Researcher: The target is a bacterial EthD domain-containing protein: MFTLITTVRKNPDVSREDFREFMELVYGPIYAELPQIQEYIHYYVSDQTLGLENQQIDAIVRISFQSREEMHDALQSGSYKQAQEMRRRYMGSTPTGIHSVVVEKTVKFV

The starting nanobody, numbered sequentially along its chain, is: QWQLVESGGGLVQAGGSLRLSCTASGFAGRPDYMGWYRQTAGNEREWVAFILLSGGTNYADSVKGRFTISRDNAKNTVYLQMNSLKPEDTAVYYCATSRKRYSLYPKNRFYWGQGTPVTVSS

Predicted starting complex, target first:
Amino acid sequence: MFTLITTVRKNPDVSREDFREFMELVYGPIYAELPQIQEYIHYYVSDQTLGLENQQIDAIVRISFQSREEMHDALQSGSYKQAQEMRRRYMGSTPTGIHSVVVEKTVKFV
Amino acid sequence: QWQLVESGGGLVQAGGSLRLSCTASGFAGRPDYMGWYRQTAGNEREWVAFILLSGGTNYADSVKGRFTISRDNAKNTVYLQMNSLKPEDTAVYYCATSRKRYSLYPKNRFYWGQGTPVTVSS
Repeated sequence: MFTLITTVRKNPDVSREDFREFMELVYGPIYAELPQIQEYIHYYVSDQTLGLENQQIDAIVRISFQSREEMHDALQSGSYKQAQEMRRRYMGSTPTGIHSVVVEKTVKFV
Repeated sequence: QWQLVESGGGLVQAGGSLRLSCTASGFAGRPDYMGWYRQTAGNEREWVAFILLSGGTNYADSVKGRFTISRDNAKNTVYLQMNSLKPEDTAVYYCATSRKRYSLYPKNRFYWGQGTPVTVSS
């Protein structure tokens, strides 16, 4: 299992409603149809923080593939490339928009 | 369960115009997303444009400035006005839709029409 966690910040000129509509109705479904995907989850971030001001993260995405090689194959698909074209309107580029990390270890206590 | 019917395709000379329409039926409510894709033989479907329920639109770079998407929510219909058509626009055009809550639907998140062919002659 090869898992990424990605933070996403919307573009400033896009409303929260439009960003979430795009993510749920267009972007998410494109990924969900890729045959290499094992797990795909969106977390939409609340304005309510735990004692600190909002970190301006609009969504967190968990995505899992069978392997790193399966991820590489999925990223070469026409569907992924079209999703990349679409997303420019809605979410920022690095460093202010999309940032991914690879999960090395997962421990579930409950 | 969802049925999408495209119409408006045909043969047109380069520089001409066509207006495609797609009507969604078989739903208790209206679709949240409506979009247009196109496909040539031997290739993957290519995104063309979409329109969100909020009215927000987005276009592929290849069609910006030439194509306009719009919707009539009362009729559950999306339109694609295609102007300044080029031979490269020749394809079968498909309407697509999706909804937020998929708890009772199969794994696939998009629902597709049968397609309407467009041919742009040089």

Modeller: All complexes here are modelled, and the binding outcomes drawn from them are predictions, not measurements.

Researcher: True or false: N58->E in the binder makes little difference to predicted binding.

Modeller: True. This CDR2 residue trades a hydrogen bond to the target's M86 backbone for a salt bridge with target R89, while still resting against R89 and Y90. The exchange may roughly cancel out. The starting sequence remains the best design so far.

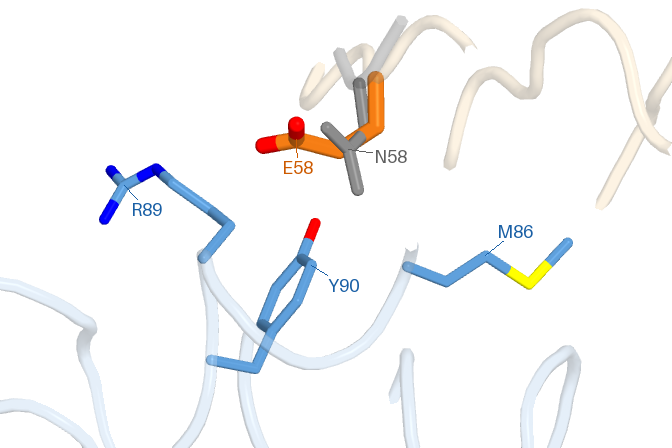
N58->E is shown with the old side chain in gray, the new one in orange, and target M86, R89 and Y90 in blue. Here and below, any dashes link polar atoms that lie close in one sampled model; some don't hold up in repeat predictions, and the text doesn't count them.

Researcher: How is D32->E expected to affect affinity?

Modeller: Hardly at all. Either acid at this CDR1 position lies against target L25, so the extra length seems to add little. Binder F110 loses its backbone hydrogen bond to target E33. D32 stays.

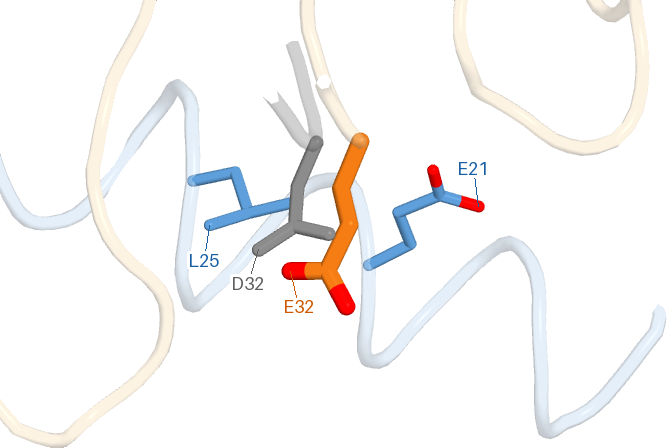
D32->E is shown with target E21 and L25.

Researcher: What is the predicted effect of F50->G on binding?

Modeller: Positive. That is surprising, since this CDR2 phenylalanine contacts target F22, V26, M86 and Y90, and glycine makes no lasting contact. Elsewhere, binder L52 gains contact with target D18 and binder S98 with target L25, although binder F110 loses its backbone bond to target E33. Removing the ring may let neighbouring residues settle better. G50 is carried forward.

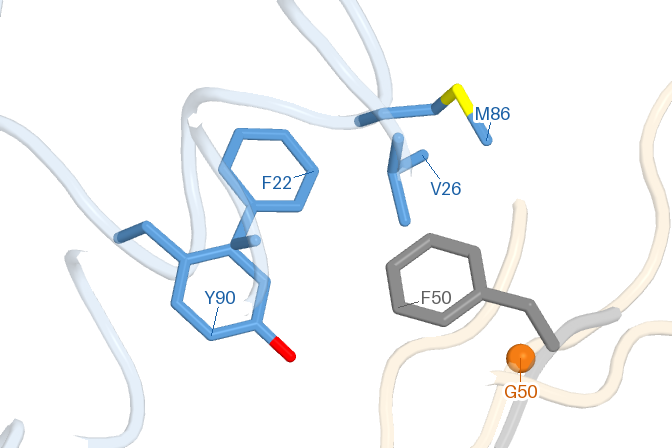
F50->G is shown with target F22, V26, M86 and Y90.

Researcher: Where does L52->D stand against the best design so far in modelled binding?

Modeller: Far behind. The CDR2 leucine nestles against target D18, E21 and Y90, whereas the aspartate variant cannot be placed reliably. A negative charge beside those acidic residues is a plausible cause.

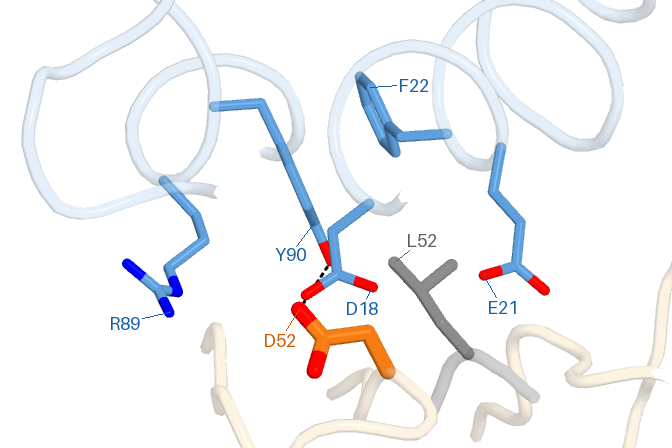
L52->D is shown with target D18, E21, F22, R89 and Y90.

Researcher: True or false: T57->D leaves predicted binding about where it is.

Modeller: True. Threonine, in CDR2, only grazes target R89 and Y90. Aspartate hydrogen-bonds to R89 through its own backbone, without evident benefit, so T57 stays.

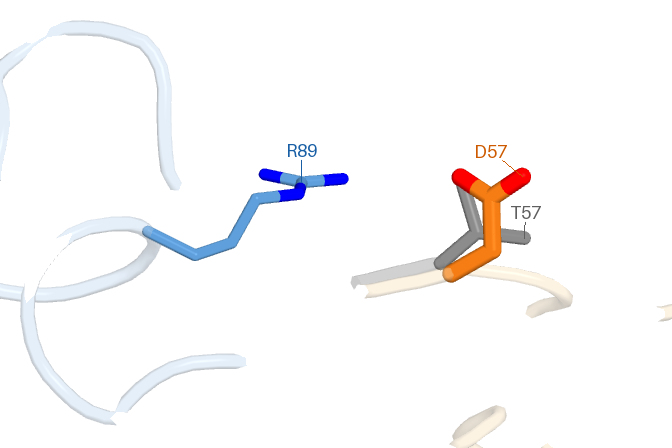
T57->D is shown with target R89.

Researcher: What shift in affinity is expected from T57->W?

Modeller: A large decrease. Threonine's light contact gives way to a complex with no dependable arrangement. A bulky, hydrophobic ring may disturb the loop, but there are no reliable new contacts to confirm that.

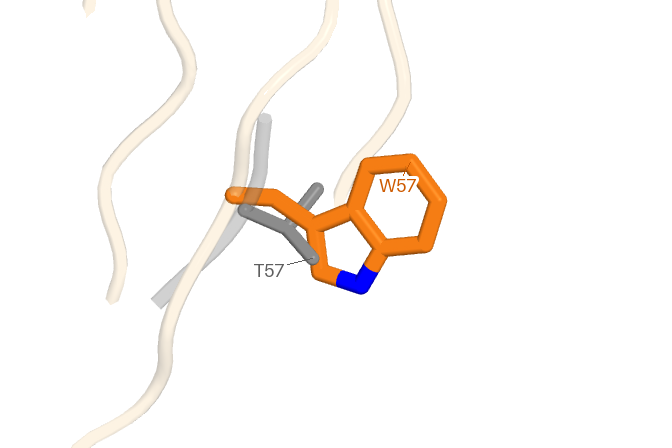
T57->W is shown with the variant laid onto the earlier design's pose.

Researcher: How does Y33->L affect computed binding?

Modeller: Negatively, and strongly so. Both CDR1 residues touch target L25 and V26, but the surroundings shift. Binder R45 loses its backbone hydrogen bond to target Q82, binder W47 leaves target E85, and binder L52 leaves target D18. New contacts from binder W47, L52 and S54 to target V26, L25 and E21, respectively, apparently fail to compensate. The tyrosine ring may help set how the nanobody sits.

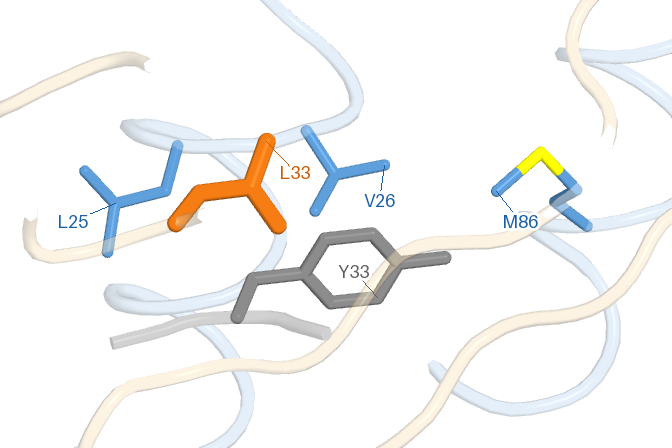
Y33->L is shown with target L25, V26 and M86.

Researcher: Where does G56->N fall in predicted binding, relative to the best design so far?

Modeller: A long way behind. The CDR2 glycine just brushes target D18 and Y90. Asparagine adds a hydrogen bond to D18, while binder L52 reaches target L25 and binder F110 reaches target E33. However, the binder loses the same R45, W47 and L52 contacts as in the previous trial. Glycine may allow a loop shape that matters more than the added bond.

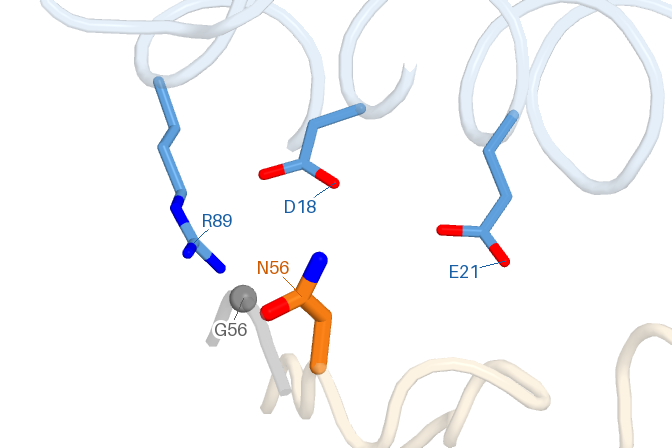
G56->N is shown with target D18, E21 and R89.

Researcher: True or false: L52->Y has little effect on modelled binding.

Modeller: False; predicted binding deteriorates sharply. In place of leucine's fit against target D18, E21 and Y90, there is no trustworthy placement of the binder. Tyrosine may be too large for this spot, and its hydroxyl awkward to bury.

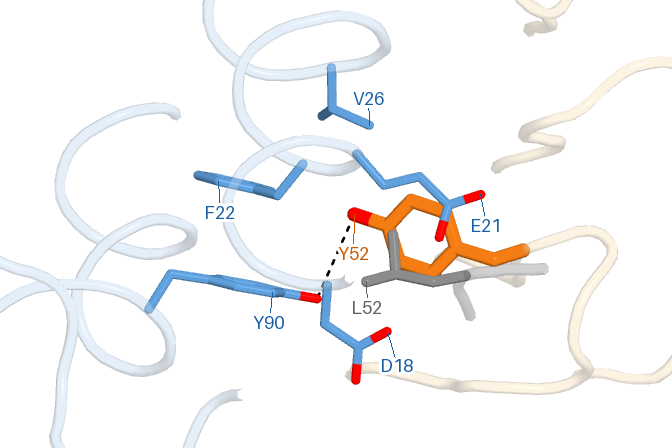
L52->Y is shown with target D18, E21, F22, V26 and Y90.

Researcher: What is expected of affinity with R109->P?

Modeller: A steep drop. The CDR3 arginine leans on target P29; proline holds no stable contact, and the binder sits differently. Proline restricts the backbone and lacks an amide hydrogen, either of which could reshape the loop.

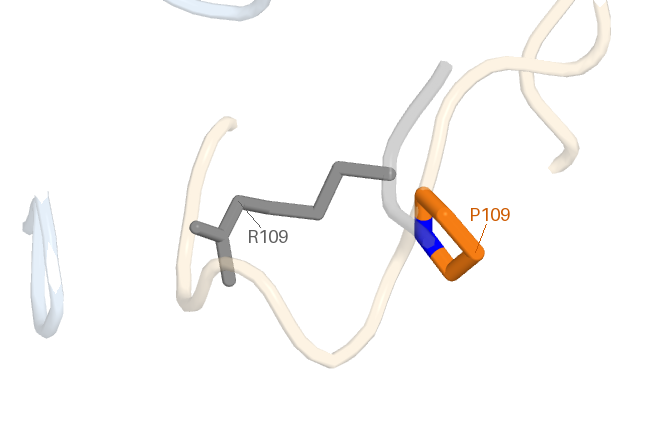
R109->P is shown with the old binder laid onto the new pose.

Researcher: What verdict describes the predicted effect of T57->I on binding?

Modeller: Negative, by a wide margin. Isoleucine, like threonine, scarcely reaches target R89. Yet binder L52 loses target D18 and Y90 and meets target L25, while binder W47 loses target E85. New hydrogen bonds from binder S54 to target E21 and binder N58 to target R89 do not rescue it. Taken with aspartate and tryptophan, this suggests the loop needs a small polar residue here.

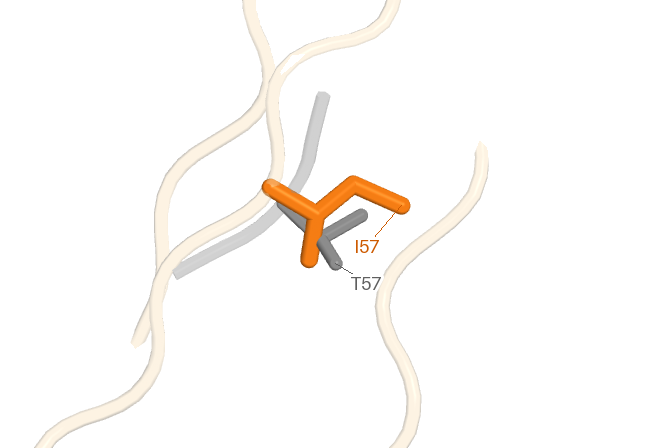
T57->I is shown with the old binder laid onto the new pose.

Researcher: How does L52->F compare with the best design so far in computed binding?

Modeller: It falls behind. The ring keeps target E21 but exchanges D18 and Y90 for the target's F22, L25 and V26. Binder E44 and N58 gain hydrogen bonds, but those from binder R45 to target Q82 and binder S54 to target D18 disappear, as does binder W47's contact with target E85. The setback is smaller than with aspartate or tyrosine, suggesting that this site prefers a nonpolar side chain, ideally of leucine's size.

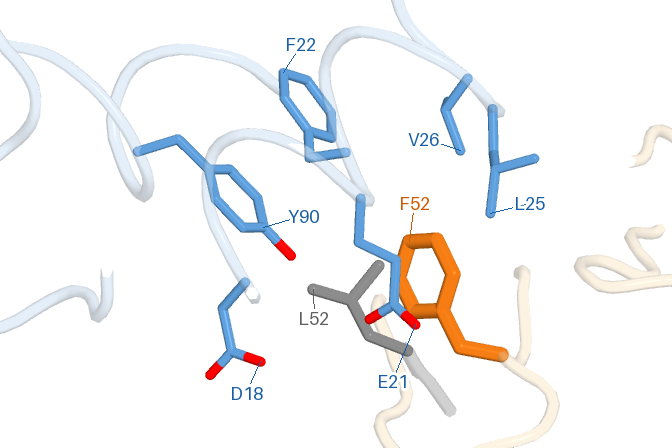
L52->F is shown with target D18, E21, F22, L25, V26 and Y90.

Researcher: True or false: R99->Y scarcely alters predicted binding.

Modeller: True. Both residues at this CDR3 position only skim target L25, which may be why swapping a charge for a ring matters little. R99 stays.

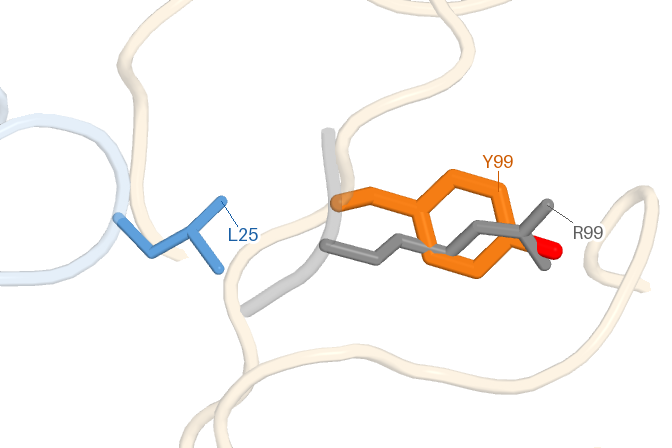
R99->Y is shown with target L25.

Researcher: What shift in affinity is expected from L53->R?

Modeller: An increase. Either CDR2 residue hydrogen-bonds to target E21 through its own backbone, and binder Y33 loses contact with target L25, so the contacts do not explain the gain. Longer-range attraction to the target's acidic D18 and E21 is one possibility. R53 joins G50 in the best design so far.

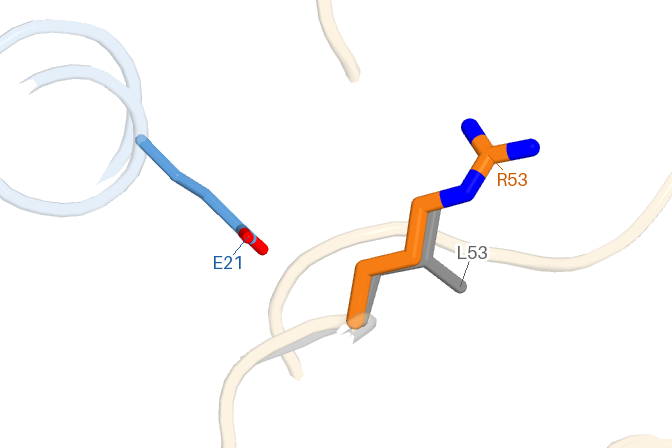
L53->R is shown with target E21.

Researcher: With binder R53 in place, what is the predicted effect of G56->N on binding?

Modeller: Negative, again heavily. Glycine lies at the fringe of target Y90, while asparagine bonds to target D18. Binder L52, S54 and T57 gain contacts, but binder R45, W47 and L52 once more lose their links to target Q82, E85 and D18, respectively. The repetition supports the idea that the loop depends on glycine.

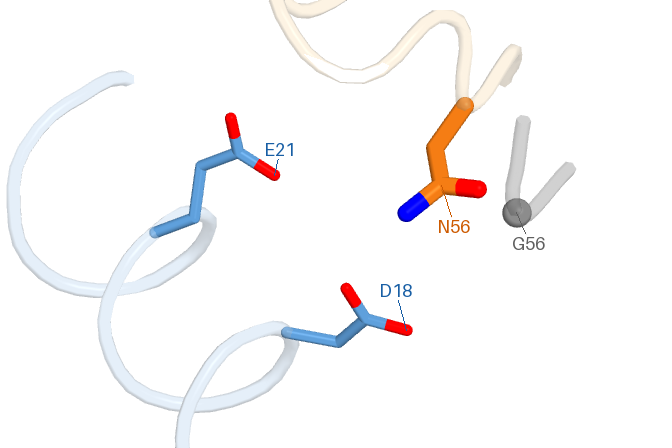
G56->N is shown with target D18 and E21.

Researcher: Where does R109->Y stand against the best design so far in predicted binding?

Modeller: Ahead. Tyrosine keeps arginine's contact with target P29, extends across target A32 and E33, and hydrogen-bonds to E33 through its own backbone. The broad ring probably covers this helical surface better, outweighing the lost contact between binder K100 and target L25. Y109 is kept.

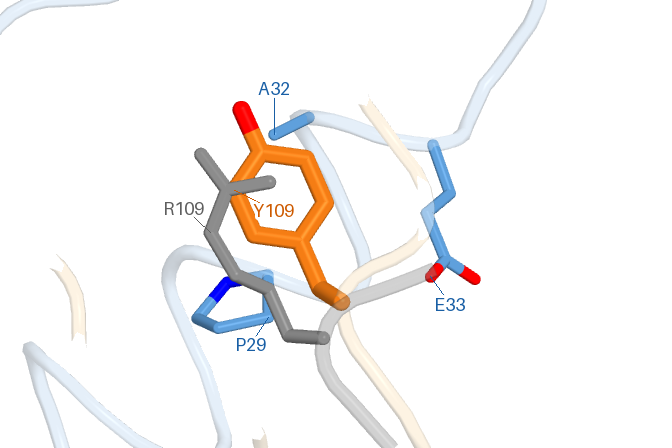
R109->Y is shown with target P29, A32 and E33.

Researcher: Which design is best overall?

Modeller: The one with F50->G + L53->R + R109->Y. Its interface is modelled with confidence, and it is predicted to bind far better than the start: QWQLVESGGGLVQAGGSLRLSCTASGFAGRPDYMGWYRQTAGNEREWVAGILRSGGTNYADSVKGRFTISRDNAKNTVYLQMNSLKPEDTAVYYCATSRKRYSLYPKNYFYWGQGTPVTVSS

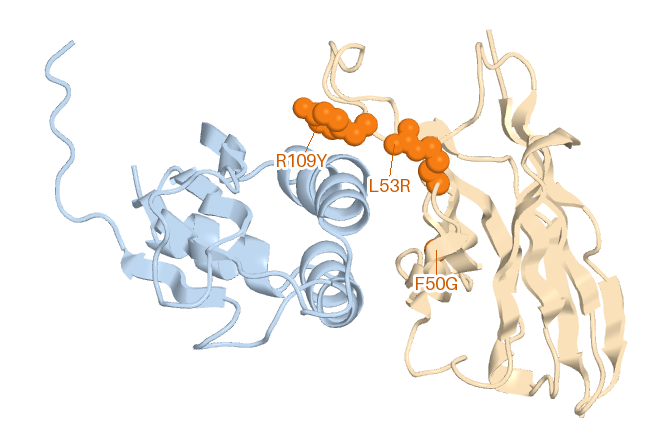
The final complex is shown with the target in pale blue, the binder in pale orange, and side chains that differ from the start as orange spheres.

Researcher: What does this target want from a binder?

Modeller: Around the target's D18, E21 and Y90, the predictions favor a CDR2 with a medium-sized aliphatic residue at 52, arginine at 53 and glycine at 56. They prefer glycine to phenylalanine at binder position 50, and a small polar residue at 57. They also favor aromatic rings on the target's helical surface: binder Y33 against target V26, and binder Y109 across target P29, A32 and E33.

Binder F110, S54, N58 and S98 contribute further contacts, as do framework residues Y37, E44, R45, W47 and D61 along the target's G78 to R88 stretch. Of these, only position 58 is varied, and it accepts glutamate as well.

In the binder, the predictions argue against aspartate or aromatic rings at 52, leucine at 33, asparagine at 56, larger hydrophobic residues at 57 and proline at 109. A change that adds a local contact can still weaken predicted binding, so each is best judged by what happens across the whole interface.